# Side-chain requirements at an antibody interface with a DUF7832 protein

A protein surface rich in carboxylates poses a difficult problem for a binder. Acidic side chains are well solvated, and covering them carries a cost that must be repaid through hydrogen bonds, salt bridges or close packing. The site examined here, on a DUF7832 domain-containing protein from Methylococcaceae, was largely helical and mixed aspartates and glutamates with polar, aromatic and aliphatic residues.

The target sequence, which may represent one domain of the protein, was: MSYDQGYWHTDECSKQGLPEENAATHIAVYVLWCIKRNFLSDEMEQLDPEALRQVRGGQLSAAQYFENSMDWKFGEWCLNDAGNQFTLAYYDNYLADIYQYFPSIVYGKWSELDANSVTEFLDSKYLDFTQGKFRKKKPWWRFW

The starting antibody Fv was: VH: QVQLVQSGAEVKKPGASVKVSCKASGYNALYYVIHWVRQAPGQGLEWIGKILILSGVTHFNQKFEDRATLTVDRSTSTVYMELSSLRSEDTAVYYCAKKKRGGLRYWGQGTTVTVSS VL: DIQMTQSPSSLSASVGDRVTITCRTSGNIDDAIAWYQQKPGKAPKLLIYNNHKLADAVPSRFSGSGSGTDYTLTISSLQPEDFATYYCQHNFNPELTFGGGTKVEIK

Residues were numbered sequentially along each chain, rather than by an antibody convention, and binder residues are marked VH or VL. All structures were predicted, and every statement about binding was inferred from them without experimental measurement. Each variant was made from the working design, the best obtained up to that point, and compared with it.

## The VL framework and CDR-L1

The mutation VL Y49H replaced a framework tyrosine that packed against target Tyr7 and formed a hydrogen bond with Glu20. The variant ranked lower and was set aside. No reliable pose was obtained, so the contacts of the histidine could not be assigned. Its smaller, more polar ring may have been a poor substitute for a benzene ring.

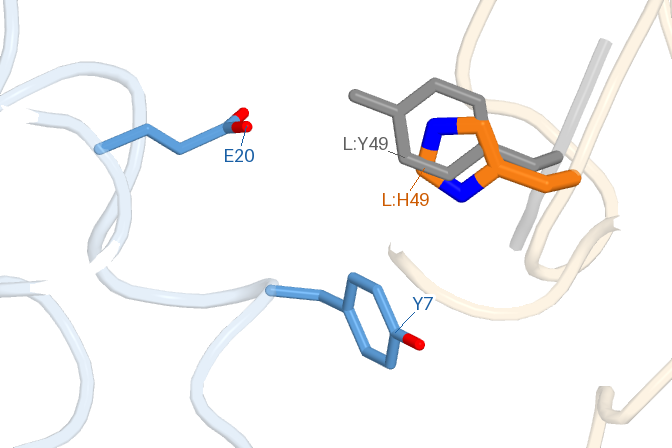
VL Y49H beside target Tyr7 and Glu20, with the old side chain in gray, the new one in orange and target residues in blue. Dashes in these pictures mark polar contacts in a single prediction; the discussion ignores those that don't recur across predictions.

VL Y49F removed only the hydroxyl of the same tyrosine, its link to target Glu20. Predicted binding was essentially unchanged, and tyrosine was retained. Phenylalanine still lay against target Tyr7 but made no hydrogen bond. Together with the histidine result, this suggested that the six-membered ring mattered more than the hydroxyl.

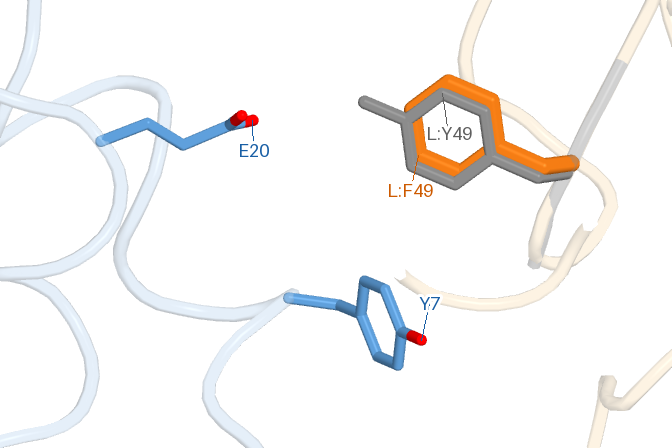
VL Y49F with target Tyr7 and Glu20.

In CDR-L1, VL D31N neutralized an aspartate that only grazed target Lys73. The predicted effect was large and positive, and the variant became the working design. The asparagine had no persistent target contact, but the interface changed elsewhere. VH Tyr31 gained packing against target Gln54, VH Ser55 met target Pro49, and the backbone of VL Asn91 bonded to target Lys73, while VL Tyr49 lost its packing against target Tyr7. Removing a negative charge may have eased repulsion from the acidic target and allowed the Fv to settle more favorably.

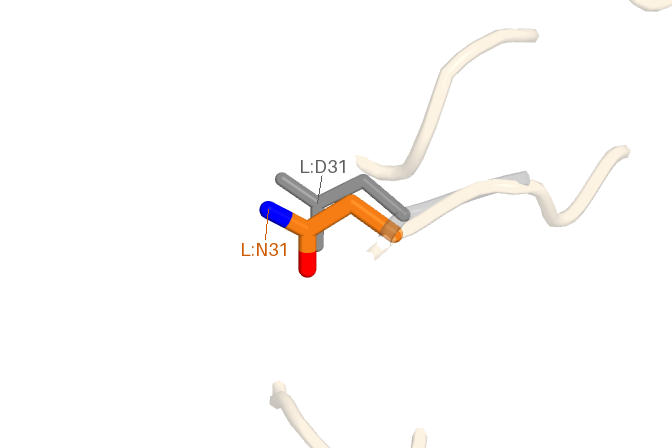
VL D31N, with the old binder superimposed on the new pose and no target residue near enough to be drawn.

The adjacent mutation, VL A32Q, lengthened an alanine that had no stable contact with the target. This variant ranked far higher and was carried forward, so that the working design contained VL D31N+A32Q. Glutamine formed a hydrogen bond with target Lys73. Its side chain probably spanned a gap that a methyl group could not, supplying a polar partner without restoring negative charge to the loop.

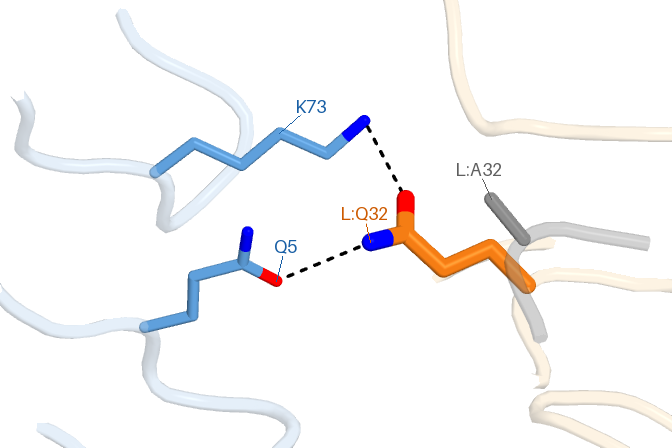
VL A32Q with target Gln5 and Lys73.

## CDR-H3 and the surrounding loops

VH R101Q altered a CDR-H3 arginine that packed against target Glu20, Glu21, Glu67 and Trp72 and formed salt bridges with those glutamates. Predicted binding was much weaker, and arginine was kept. Glutamine retained only the packing against target Trp72, and VH Ser55 lost a hydrogen bond to the backbone of target Glu50. New salt bridges from VH Lys100 to target Glu67 and from VL Lys53 to target Glu20 did not compensate, nor did a backbone hydrogen bond from VH Tyr31 to target Asn68. The shorter amide apparently covered too little of the glutamate cluster, although this variant alone could not separate lost packing from lost charge.

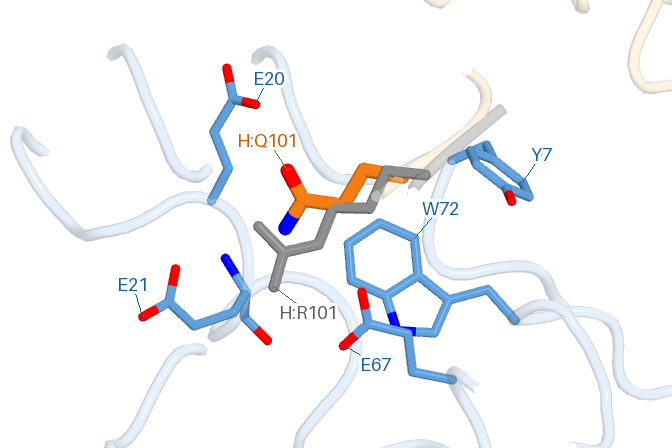
VH R101Q among target Tyr7, Glu20, Glu21, Glu67 and Trp72.

In CDR-L2, VL N50R replaced an asparagine that rested on target Tyr7 and hydrogen-bonded to its backbone. The calculation strongly disfavored the variant, which was discarded. Arginine preserved the packing without the hydrogen bond. In addition, VL His52 no longer packed against target Asp11, and the bond from VH Ser55 to target Glu50 disappeared. A long cationic side chain may have been hard to accommodate here, despite the overall acidity of the target.

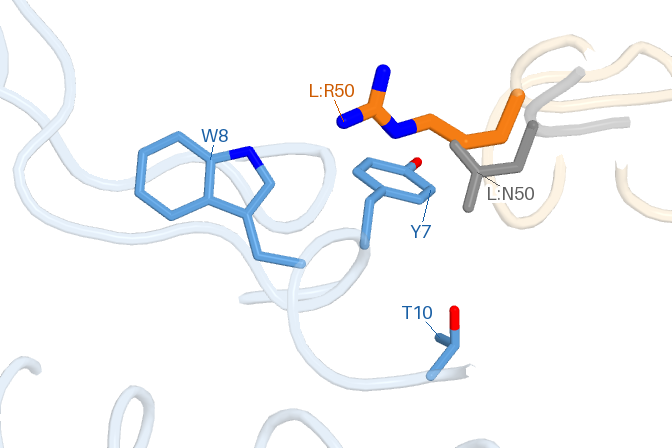
VL N50R with target Tyr7, Trp8 and Thr10.

VL N91E introduced a carboxylate in CDR-L3, at a residue whose backbone bonded to target Lys73. It proved far inferior by the score and was not adopted. The backbone bond survived, but the Fv shifted on the target. Packing was lost between VH Tyr31 and target Gln54 and between VH Ser55 and target Pro49, as was the backbone hydrogen bond from VH Gly102 to target Tyr7. Repulsion from an acidic target residue such as Asp71 was a plausible cause.

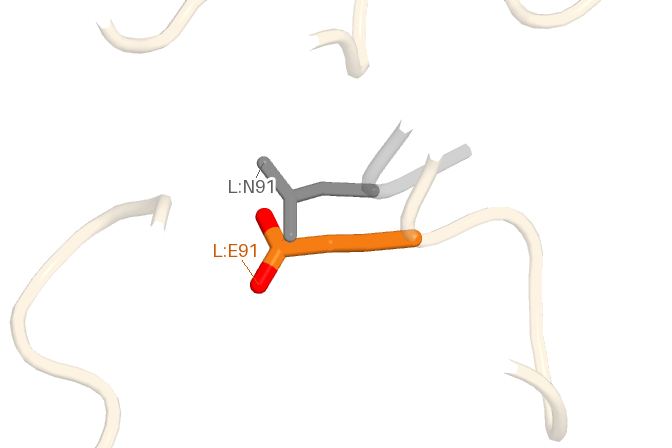
VL N91E, with no target residue within drawing distance.

The CDR-H1 mutation VH Y31L removed a tyrosine that hydrogen-bonded to target Gln54 and packed against both Gln54 and Leu60. The ranking scarcely moved, and the working design stayed as it was. Leucine made no lasting target contact, whereas the neighboring VH Tyr32 began to pack against target Asn68. Either that contact offset the loss, or the original tyrosine contributed less than its contacts implied.

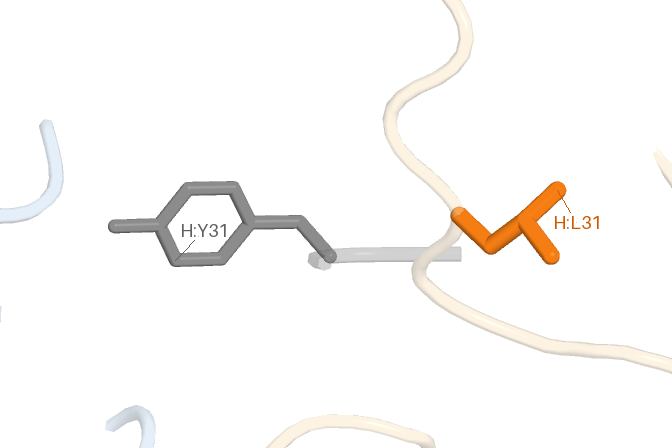
VH Y31L, with the old binder overlaid on the new pose and no target residue close enough to appear.

VH R101Y put an aromatic ring in place of the arginine that lay against target Trp72 and paired with Glu20, Glu21 and Glu67. The predicted effect was negative, so arginine again remained. Tyrosine packed against the same residues and bonded to the backbone of target Glu21. VH Lys100 gained a salt bridge with target Glu67, and hydrogen bonds formed from VH Asn28 to target Gln64 and from VL Asn50 to target Thr10. The local contacts did not readily explain the decline. VH Ser55 once more lost its bond to target Glu50, however, so fitting the rigid ring may have carried a cost elsewhere.

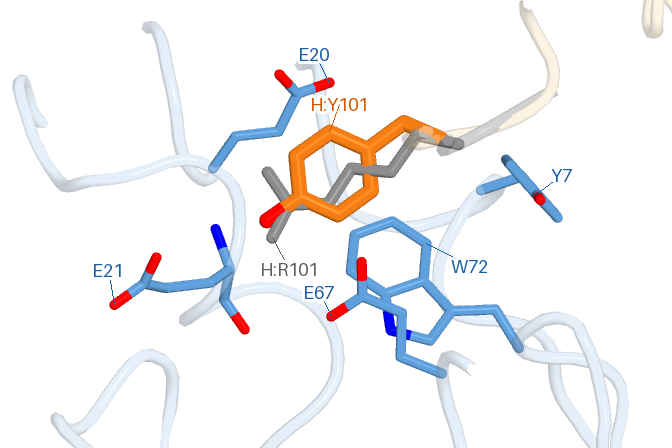
VH R101Y with target Tyr7, Glu20, Glu21, Glu67 and Trp72.

## CDR-H2 and the segment around target Asp48

VH S55I replaced a serine that packed against target Asp48 and Pro49 and hydrogen-bonded to Asp48 and the backbone of Glu50. The variant ranked far lower and was dropped. Its pose was too uncertain for contacts to be read. Isoleucine has no hydroxyl and adds branched bulk, either of which could have disrupted a close polar fit.

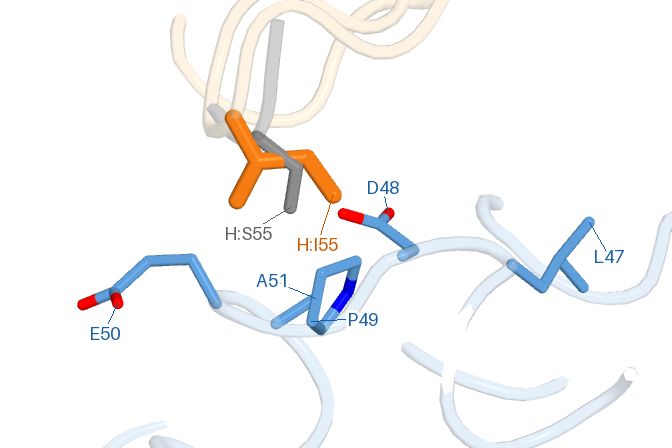
VH S55I superimposed on the earlier design's pose, with target Leu47, Asp48, Pro49, Glu50 and Ala51.

In the same loop, VH L52F enlarged a leucine that packed against target Asp48. Predicted binding was stronger, and the mutation joined the working design. Phenylalanine kept that contact and also reached target Leu47 and Ser69, while VL Asn91 gained a hydrogen bond to target Asp71. The broad, flat ring probably filled space that leucine had left open.

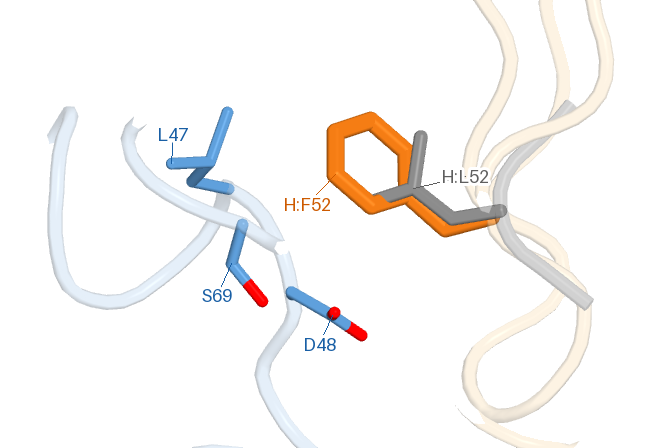
VH L52F with target Leu47, Asp48 and Ser69.

On this background, VH S55N exchanged the serine for a larger polar residue. The serine now packed against target Asp48, Pro49 and Glu50 and still bonded to Asp48 and the Glu50 backbone. The calculation disfavored the variant by a wide margin, and serine was retained. Asparagine kept the contacts with target Asp48 and Pro49 and bonded to the backbone of Leu47, but no longer engaged Glu50. The bond from VL Asn91 to target Asp71 was also lost. Polarity alone therefore seemed insufficient, and the position probably depended on the small size and hydroxyl geometry of serine.

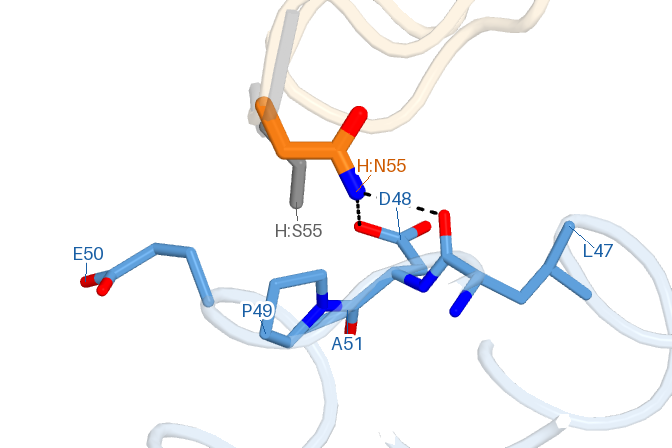
VH S55N with target Leu47, Asp48, Pro49, Glu50 and Ala51.

## The target's glutamate cluster and Tyr7

VH R101H replaced the arginine, which by this stage packed against target Glu20, Glu21 and Trp72 and formed salt bridges with Glu20 and Glu67. The predicted effect was neutral, and the working design was unchanged. Histidine hydrogen-bonded to target Glu20 and Glu67 and packed against them and Trp72, while VH Lys100 formed a salt bridge with target Glu67. The compact imidazole apparently engaged the cluster well enough to stand in for arginine.

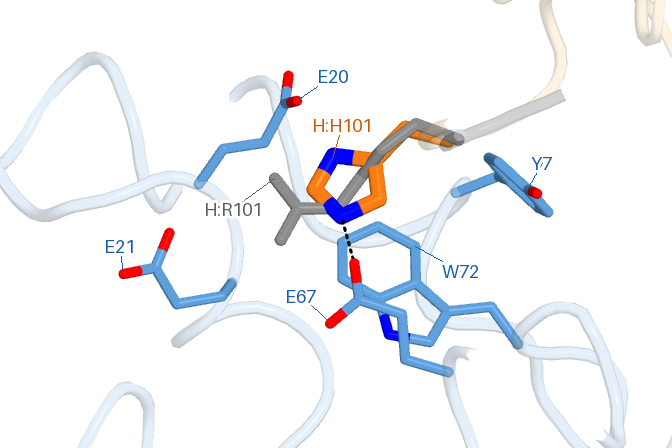
VH R101H among target Tyr7, Glu20, Glu21, Glu67 and Trp72.

VL N50Y substituted tyrosine for the asparagine that contacted target Tyr7 and bonded to its backbone. The variant ranked about level and was not carried forward. Tyrosine kept only the packing, and VH Arg101 gained packing against target Glu67. Because arginine and tyrosine both added bulk at VL position 50 and both gave up the hydrogen bond, the earlier penalty more likely arose from the charge or shape of arginine.

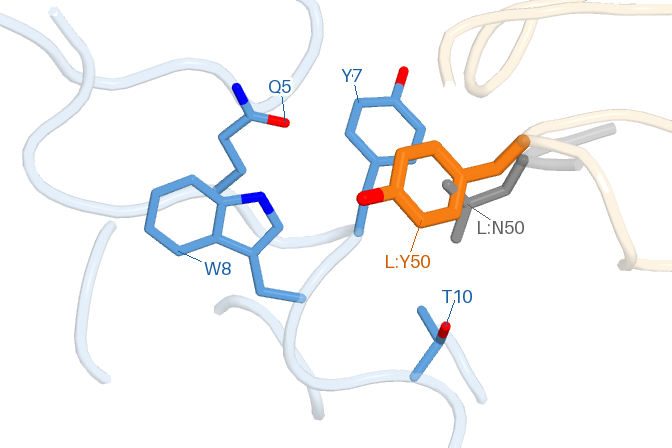
VL N50Y with target Gln5, Tyr7, Trp8 and Thr10.

VH R101M placed a nonpolar chain where arginine had paired with target Glu20 and Glu67 and also touched Glu21 and Trp72. The two designs were comparable by the score, and arginine stayed. Methionine preserved the packing against target Glu20, Glu21 and Trp72, while VH Lys100 and VL Lys53 formed salt bridges with target Glu67 and Glu20, respectively. The same lysine bridges had appeared with glutamine, which packed less extensively. Fit thus seemed more important than charge at this position, with the caveat that glutamine and tyrosine were tested before VH L52F was adopted.

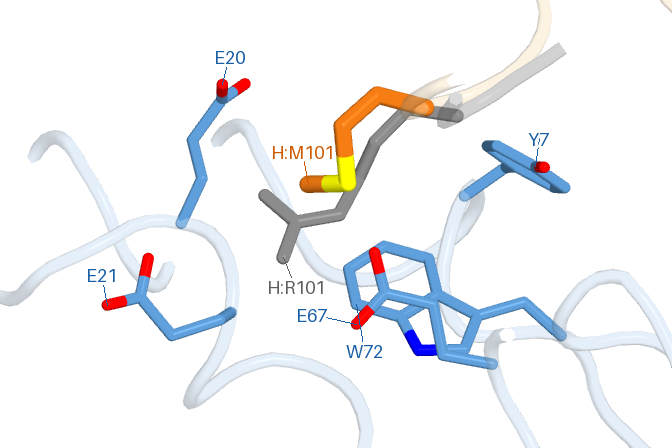
VH R101M with target Tyr7, Glu20, Glu21, Glu67 and Trp72.

## CDR-H1 near target Gln64

VH Y27E introduced a negative charge in place of a tyrosine that only brushed target Gln64. Predicted binding remained about the same, and the mutation was not kept. The glutamate found no consistent partner on the target, perhaps because it remained in solvent.

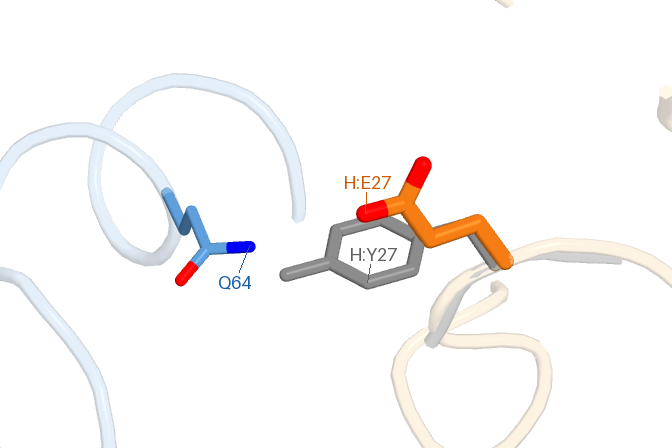
VH Y27E near target Gln64.

VH Y27K placed the opposite charge at the same tyrosine, with its marginal contact to target Gln64. The calculation neither favored nor disfavored it, and tyrosine remained. Lysine likewise made no stable target contact. Tolerance of either charge suggested that this position lay outside the effective interface.

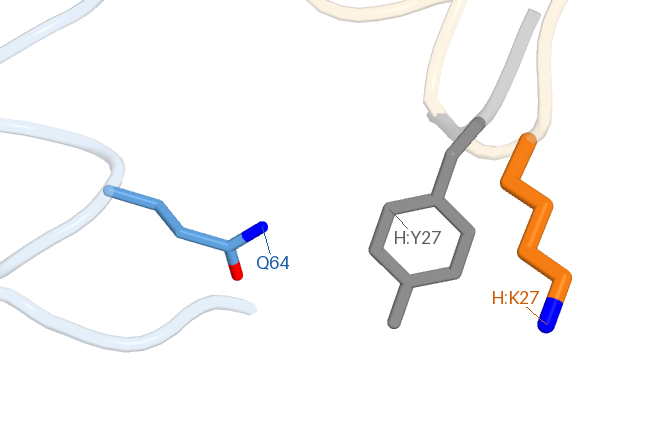
VH Y27K near target Gln64.

## The interface as a whole

The best design overall combined VL D31N+A32Q with VH L52F. It ranked far higher than the starting Fv, and its interface was predicted with confidence.

Its sequence was: VH: QVQLVQSGAEVKKPGASVKVSCKASGYNALYYVIHWVRQAPGQGLEWIGKIFILSGVTHFNQKFEDRATLTVDRSTSTVYMELSSLRSEDTAVYYCAKKKRGGLRYWGQGTTVTVSS VL: DIQMTQSPSSLSASVGDRVTITCRTSGNIDNQIAWYQQKPGKAPKLLIYNNHKLADAVPSRFSGSGSGTDYTLTISSLQPEDFATYYCQHNFNPELTFGGGTKVEIK

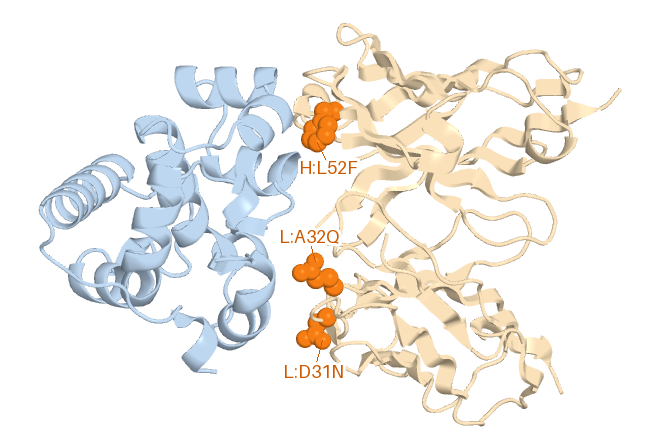
The final complex, with the target in pale blue, the binder in pale orange and side chains that differ from the start as orange spheres.

In VH, the predictions favored a closely fitted CDR-H2. This meant an aromatic ring at position 52 against target Leu47, Asp48 and Ser69, and a small hydroxyl side chain at position 55 bonding to target Asp48 and the Glu50 backbone. VH position 101 called for a side chain that fitted against target Trp72 and the glutamate cluster, with arginine, histidine and methionine serving about equally. VH Lys99 paired with target Asp71, although its contribution was never tested.

In VL, the predictions favored neutral amides: asparagine in place of aspartate at position 31, glutamine at 32 to reach target Lys73 and, in the final model, Gln5, and asparagine at 91 beside target Asp71. Tyrosine or phenylalanine suited VL position 49, and asparagine or tyrosine suited position 50.

The substitutions to avoid, according to the calculation, were acidic residues at VL 31 and 91, histidine at VL 49, arginine at VL 50, larger side chains at VH 55, and glutamine or tyrosine at VH 101. The mutations tried at VH 27 and 31 made little difference. Despite the acidity of the target, predicted binding improved through removal of a negative charge, a well-placed hydrogen bond and broader packing, whereas neither added positive charge helped.